# Designing an antibody Fv against speckle-type POZ protein B-like

The target is speckle-type POZ protein B-like from Uloborus diversus.

Target sequence: MFVSNLKENQENVVDLIDMDSTVAKAMLLYIYTREVDALSPEKTLELYVAADRYMLTELKEECRQYLSENMSSENVGEVFEIAELHSDDVLLKAAKNFFARNVKSILESEAWKEYSAQKPSPSVELLSYAIASNDLFCLK

Starting Fv, each chain numbered sequentially: VH: EVQLVESGGGLVQPGGSLRLSCAASGFDIYFYGMHWVRQATGKGLEWVSGIDYFGEKYYPDSVKGRFTISRENAKNSLYLQMNSLRAGDTAVYYCARSPRFLTKRSRGMDVWGQGTTVTVSS VL: DIQMTQSPSTLSASVGDRVTITCRASQSIGKALAWYQQKPGKAPKLLIYKASNLESGVPSRFSGSGSGTEFTLTISSLQPDDFATYYCKQSLIGNTFGQGTKVEIK

Folding the sequences together gives this model.
Amino acid sequence: MFVSNLKENQENVVDLIDMDSTVAKAMLLYIYTREVDALSPEKTLELYVAADRYMLTELKEECRQYLSENMSSENVGEVFEIAELHSDDVLLKAAKNFFARNVKSILESEAWKEYSAQKPSPSVELLSYAIASNDLFCLK
Amino acid sequence: EVQLVESGGGLVQPGGSLRLSCAASGFDIYFYGMHWVRQATGKGLEWVSGIDYFGEKYYPDSVKGRFTISRENAKNSLYLQMNSLRAGDTAVYYCARSPRFLTKRSRGMDVWGQGTTVTVSS
Amino acid sequence: DIQMTQSPSTLSASVGDRVTITCRASQSIGKALAWYQQKPGKAPKLLIYKASNLESGVPSRFSGSGSGTEFTLTISSLQPDDFATYYCKQSLIGNTFGQGTKVEIK
């Protein structure tokens, strides 16, 4: 089973040689060695998506754990949407809580200004969560 | 080799329908934003639809409600369903790829097909 | 919708000339602008993204500048291969191309 899964994933990875070279190297490293390379949060999110696509469940879980603890204003919107798409409740909660705790600095960032112009529905959802979370704290 | 190949163009009467296909090779469209861009003879480029990694579909007002973009990841293919066609829809239709959603949001369309011609005429 | 206006519509130039094309957005788009080159009968080719970043394989005589509402594509020394039509495109909200600038041999 494990060897068979590696063969299938190697064939799919070869078909996708144009993926980002850092992400491709990290995925190949995992396939051949089971080691998980240290990447930036942005590259780790890309690796998460690739791991899901090619059914590398353990790699996806490693990426989830890293992302849950290492978000930024540059990627919180994408992490939220990816967590929703993949029904990843752990990552979804982490993204919502990161946004709520950092709402002021995120709203001031250029990354968020661009994201919210392009993605109004997820942006409203994140803002609504942050308002509700902060209002509940204030009412105590 | 990274390539996009459009098909399904042809002659159609006003009010008719047509479905365009775009076959991708050398990359997995699952990871990319995909677009349709048209160009009437002697005219400029006009973006007419996009679909992102999350499956969200985008249209300008000129085609909204008449055109539907879709993709079939298992066949590595993009589609454009065009309904209620008008003479003003006559153009060459290009399939285009935007960069992976995670690298840069505003990176432009880096891979284009050769186009397929749609003629809407009585 | 964000409107994109290019100037000039047509430009006659000789090999070796410095060519400048301008693109104006109807509202601020930050740096969400790309430049494309199109030759007759061919699909467009990406030259510049995020206003000033050169796409891989594009000659260094091409450069882009600007942010907000005003953007410029510059060809520092025009070559025979550069006679083409050039388009800007915004990507902040949807996608909107400028009407194009045709660069013709004088």

Every structure and binding outcome here comes from computation rather than measurement.

## Design 1: heavy-chain D28T, Y30I and R100L

What is the predicted effect of heavy-chain D28T, Y30I and R100L on binding?

Prediction: Strongly negative.

In the starting Fv, heavy-chain D28 forms a salt bridge with target R53, and Y30 rests against that same arginine. Heavy-chain R100 touches target M19 and pairs with E46. The variant cannot be placed reliably, so the damage is hard to trace. The starting Fv remains the current lead.

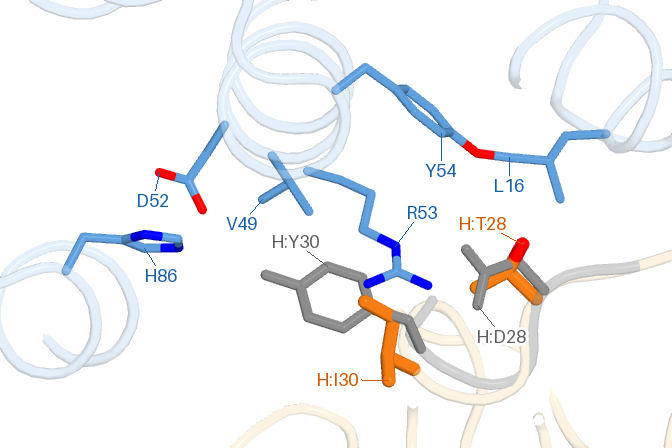
Heavy-chain D28T and Y30I overlaid on the earlier pose near target R53, with old side chains gray, new ones orange and target residues blue. Only one of the repeated predictions is pictured each time, with dashes for its possible hydrogen bonds; the text follows the consensus of the predictions, so the two can differ.

## Design 2: heavy-chain D28N and F54L

How should the heavy-chain D28N and F54L variant rank against the current lead?

Prediction: Far below it.

D28N removes the charge facing target R53, while F54L removes a ring lying against target E81, I82 and L85. Again, no dependable complex emerges. Both designs so far lose D28, suggesting that its salt bridge matters, though neither isolates it.

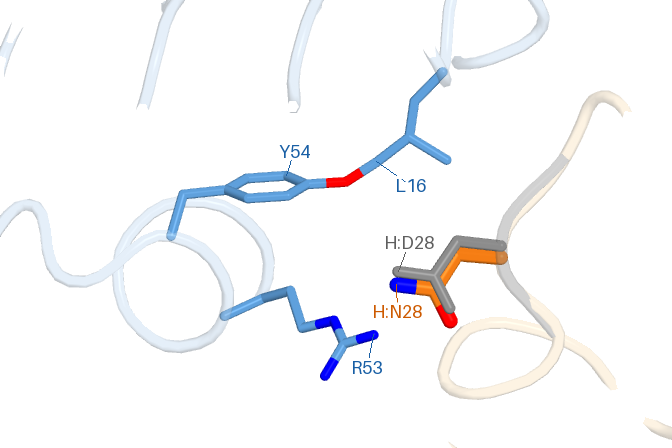
Heavy-chain D28N overlaid on the earlier pose near target L16, R53 and Y54.

## Design 3: heavy-chain Y58L and light-chain I93V

Do heavy-chain Y58L and light-chain I93V raise, lower or preserve predicted binding?

Prediction: They roughly preserve it.

Y58L loses a hydrogen bond to target K119, but heavy-chain E56 gains a salt bridge to that lysine, perhaps compensating. Light-chain position 93 only grazes target A117 with either side chain. Neither replacement is kept.

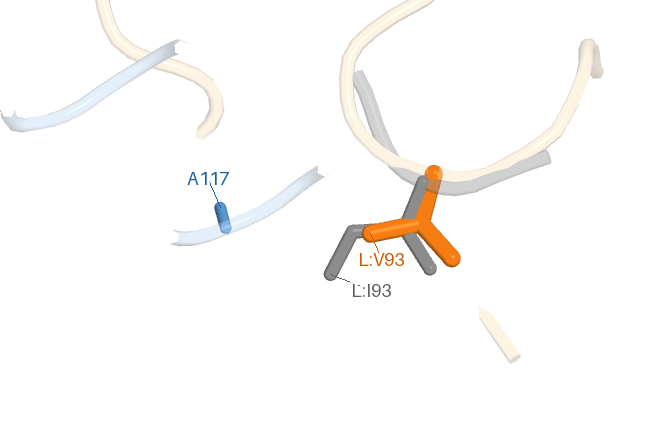
Light-chain I93V beside target A117.

## Design 4: heavy-chain F101M and light-chain G30Y

Do heavy-chain F101M and light-chain G30Y hurt predicted binding?

Prediction: No, they help.

Heavy-chain F101 sits against target V49 and I82, whereas methionine finds no lasting contact here. Light-chain Y30 reaches target K113 and E114, where glycine offers no side chain. This added surface plausibly outweighs the loss, and the pair becomes the current lead.

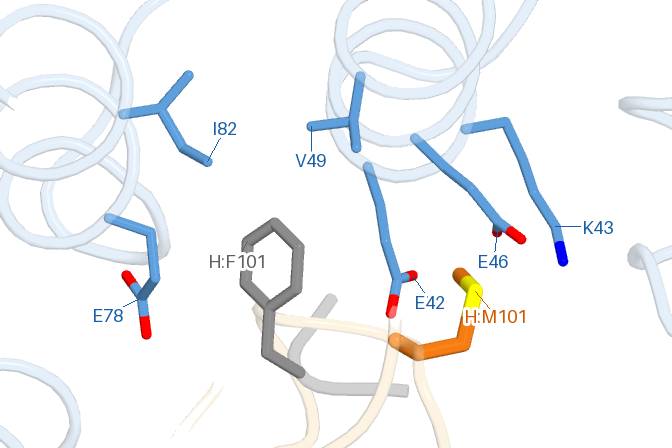
Heavy-chain F101M near target E46, V49 and I82.

## Design 5: heavy-chain D52A and Y53F

What effect do heavy-chain D52A and Y53F have on modelled binding?

Prediction: A strongly negative one.

Heavy-chain D52 forms a salt bridge with target K119. Its neighbour Y53 covers target V49, I82 and L85 and hydrogen-bonds to H86. The replacements remove both polar groups, which may explain why the variant has no reliable placement.

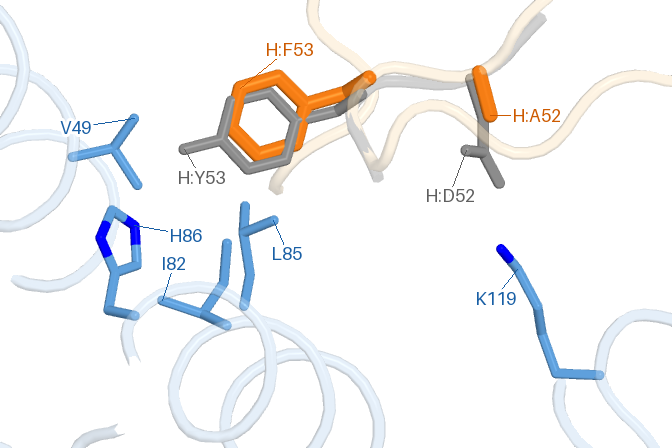
Heavy-chain D52A and Y53F with target V49, H86 and K119.

## Design 6: heavy-chain F27Y and K104N

Where should the heavy-chain F27Y and K104N variant rank against the current lead?

Prediction: Above it.

Either ring at heavy-chain position 27 leans on target D18, which heavy-chain V2 now also touches. K104N gives up only a marginal contact with target E42. These small shifts do not clearly explain the gain. Both replacements carry forward.

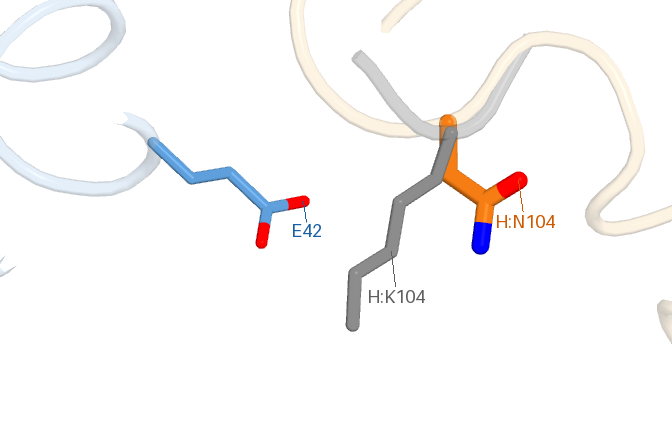
Heavy-chain K104N near target E42.

## Design 7: heavy-chain E56D and R100G

Do heavy-chain E56D and R100G raise, lower or preserve expected binding?

Prediction: They raise it.

Heavy-chain E56 has no stable partner, whereas the shorter D56 pairs with target K119, despite lying near the like-charged E81. R100G gives up target M19 and the salt bridge to E46. Meanwhile, heavy-chain F31 reaches target M19, and heavy-chain L102 reaches target L45. Glycine may let these hydrophobic side chains settle closer. Both replacements are kept.

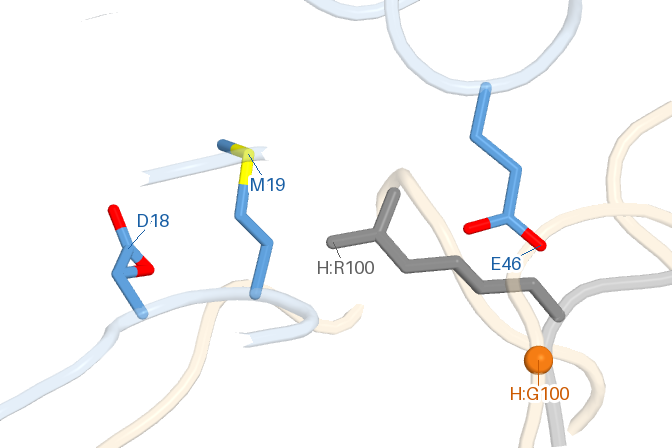
Heavy-chain R100G near target D18, M19 and E46.

## Design 8: heavy-chain F31L and D56G

Do heavy-chain F31L and D56G hurt modelled binding?

Prediction: Yes, they hurt it.

Heavy-chain F31 nestles among target M19, V49, A50, R53 and Y54. Leucine reaches only V49, suggesting that this pocket needs a broad ring. D56G also removes a salt bridge to target K119, so the cost may be shared. The current lead stands.

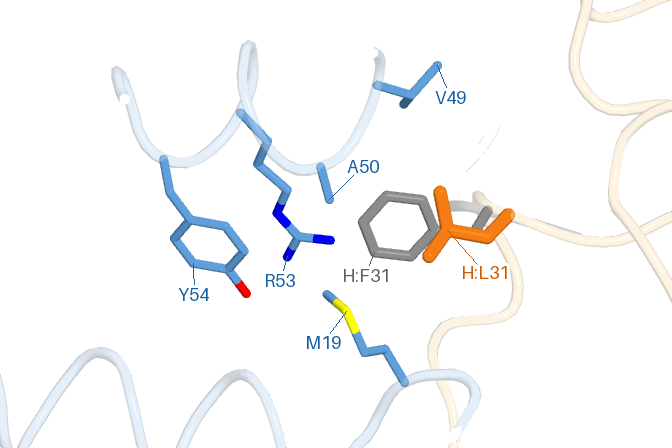
Heavy-chain F31L among target M19, V49, A50, R53 and Y54.

## Design 9: heavy-chain T103S and D110A, light-chain A32L

What is the computed effect on binding of heavy-chain T103S and D110A with light-chain A32L?

Prediction: Positive.

Light-chain L32 presses against target E114, which alanine scarcely reaches. T103S trades a hydrogen bond to target E42 for a faint contact with E78, and heavy-chain position 110 has no consistent target contact either way. The longer leucine is a plausible contributor, but is not tested alone. All three join the current lead.

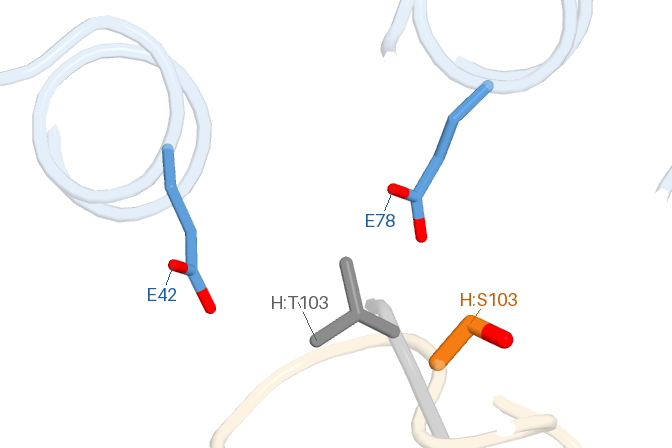
Heavy-chain T103S near target E42 and E78.

## Design 10: heavy-chain Y53L and R105Y

How should the heavy-chain Y53L and R105Y variant rank against the current lead?

Prediction: Far below it.

Y53L loses the hydrogen bond to target H86 and most of its packing, only brushing I82. Heavy-chain R105 lies along target Q118 and K119, with a backbone hydrogen bond to Q118, while tyrosine there holds no persistent contact. Losing both anchors probably explains the drop.

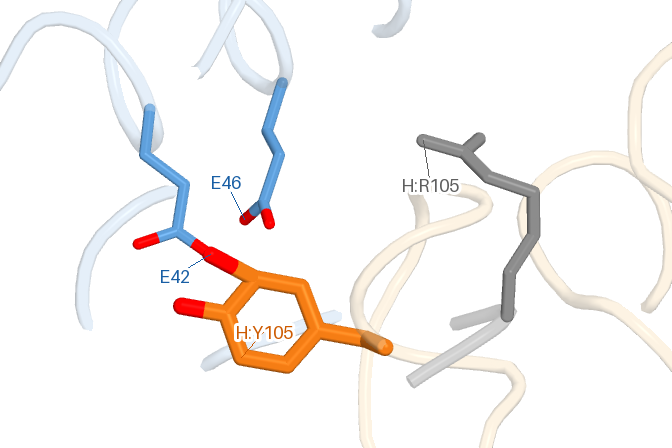
Heavy-chain R105Y with target E42 and E46, the old binder overlaid on the new pose.

## Design 11: heavy-chain Y30W and M101Y

Do heavy-chain Y30W and M101Y raise, lower or preserve predicted binding?

Prediction: They lower it sharply.

Y30W loosens the contact with target R53. M101Y exchanges packing against target V23 and E46 for packing against L45 and E46, with hydrogen bonds to their backbone. Heavy-chain L102, however, loses target V49. The larger rings may disturb the fit more than the new bonds repay.

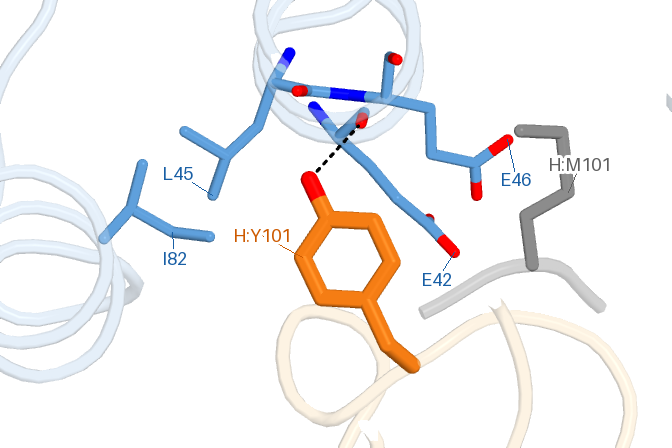
Heavy-chain M101Y near target L45 and E46, the old binder overlaid on the new pose.

## Design 12: heavy-chain F31V and light-chain Y30W

Do heavy-chain F31V and light-chain Y30W hurt expected binding?

Prediction: Yes, severely.

Valine largely vacates the F31 pocket, just grazing target V49. Light-chain Y30 spans target E110, K113 and E114, but tryptophan keeps only K113. The antibody also shifts on the target. Together with F31L, this suggests that smaller aliphatic side chains substitute poorly for the phenyl ring.

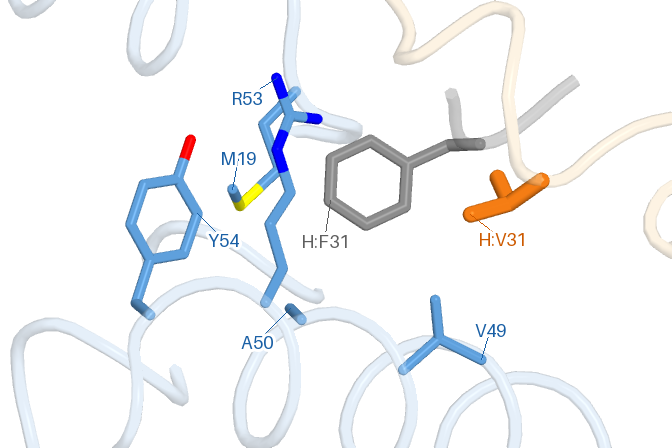
Heavy-chain F31V with target M19, V49, R53 and Y54.

## Design 13: heavy-chain Y30R, L102A and S103P

What effect do heavy-chain Y30R, L102A and S103P have on predicted binding?

Prediction: A strongly negative one.

Y30R swaps a packed ring for a positive charge beside target R53, probably causing repulsion. L102A abandons target L45, E46, V49 and I82 for N75 and E78, leaving a largely hydrophobic patch for polar surface. Heavy-chain position 103 makes only glancing contacts before and after. The current lead is unchanged.

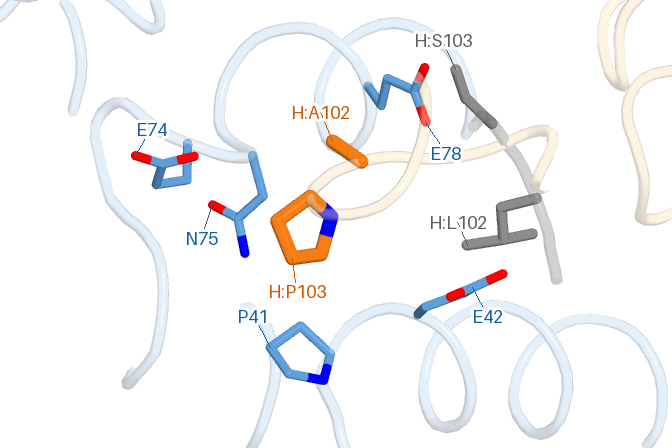
Heavy-chain L102A and S103P near target E42, N75 and E78, the old binder overlaid on the new pose.

## Design 14: heavy-chain F54W and R105M

Where should the heavy-chain F54W and R105M variant rank against the current lead?

Prediction: Below it.

F54W keeps target E81, I82 and L85 and adds a hydrogen bond to the E81 backbone. R105M loses its hold on target Q118 and K119. That makes it the likelier cause, consistent with R105Y, although tryptophan's bulk could also contribute.

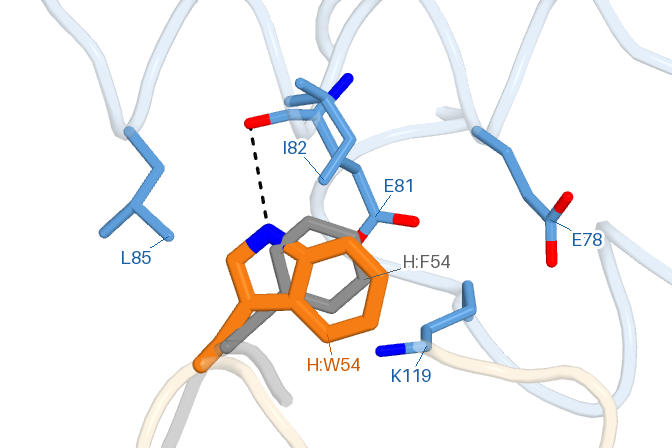
Heavy-chain F54W beside target E81, I82 and L85.

## What the target wants from a binder

Design 9 is the best overall, with a confidently modelled interface and far better predicted binding than the start. It carries heavy-chain F27Y, E56D, R100G, F101M, T103S, K104N and D110A, plus light-chain G30Y and A32L.

Final sequence: VH: EVQLVESGGGLVQPGGSLRLSCAASGYDIYFYGMHWVRQATGKGLEWVSGIDYFGDKYYPDSVKGRFTISRENAKNSLYLQMNSLRAGDTAVYYCARSPGMLSNRSRGMAVWGQGTTVTVSS VL: DIQMTQSPSTLSASVGDRVTITCRASQSIYKLLAWYQQKPGKAPKLLIYKASNLESGVPSRFSGSGSGTEFTLTISSLQPDDFATYYCKQSLIGNTFGQGTKVEIK

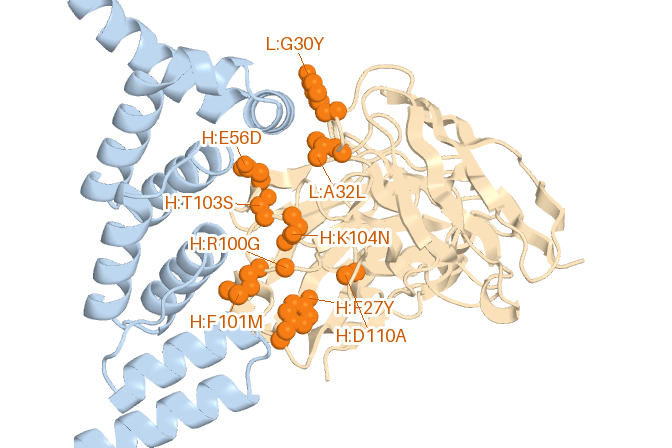
The final complex, with the target pale blue, the binder pale orange and replaced side chains as orange spheres.

Because the replacements come in groups, preferences at single positions are inferences. The predictions favor a hydrophobic heavy-chain core: F31 in the pocket between target M19 and Y54, Y53 and F54 over target I82 and L85, and L102 against target L45 and V49.

Around that core, they favor heavy-chain acids facing target bases, with D28 opposite R53 and D52 and D56 opposite K119. They also favor keeping heavy-chain Y30 on target R53 and heavy-chain R105 along target Q118, and covering target E114 with light-chain Y30 and L32.

The predictions argue against shrinking the core side chains, removing the hydroxyl that meets target H86, placing positive charge beside target R53, or enlarging either chain's Y30 to tryptophan.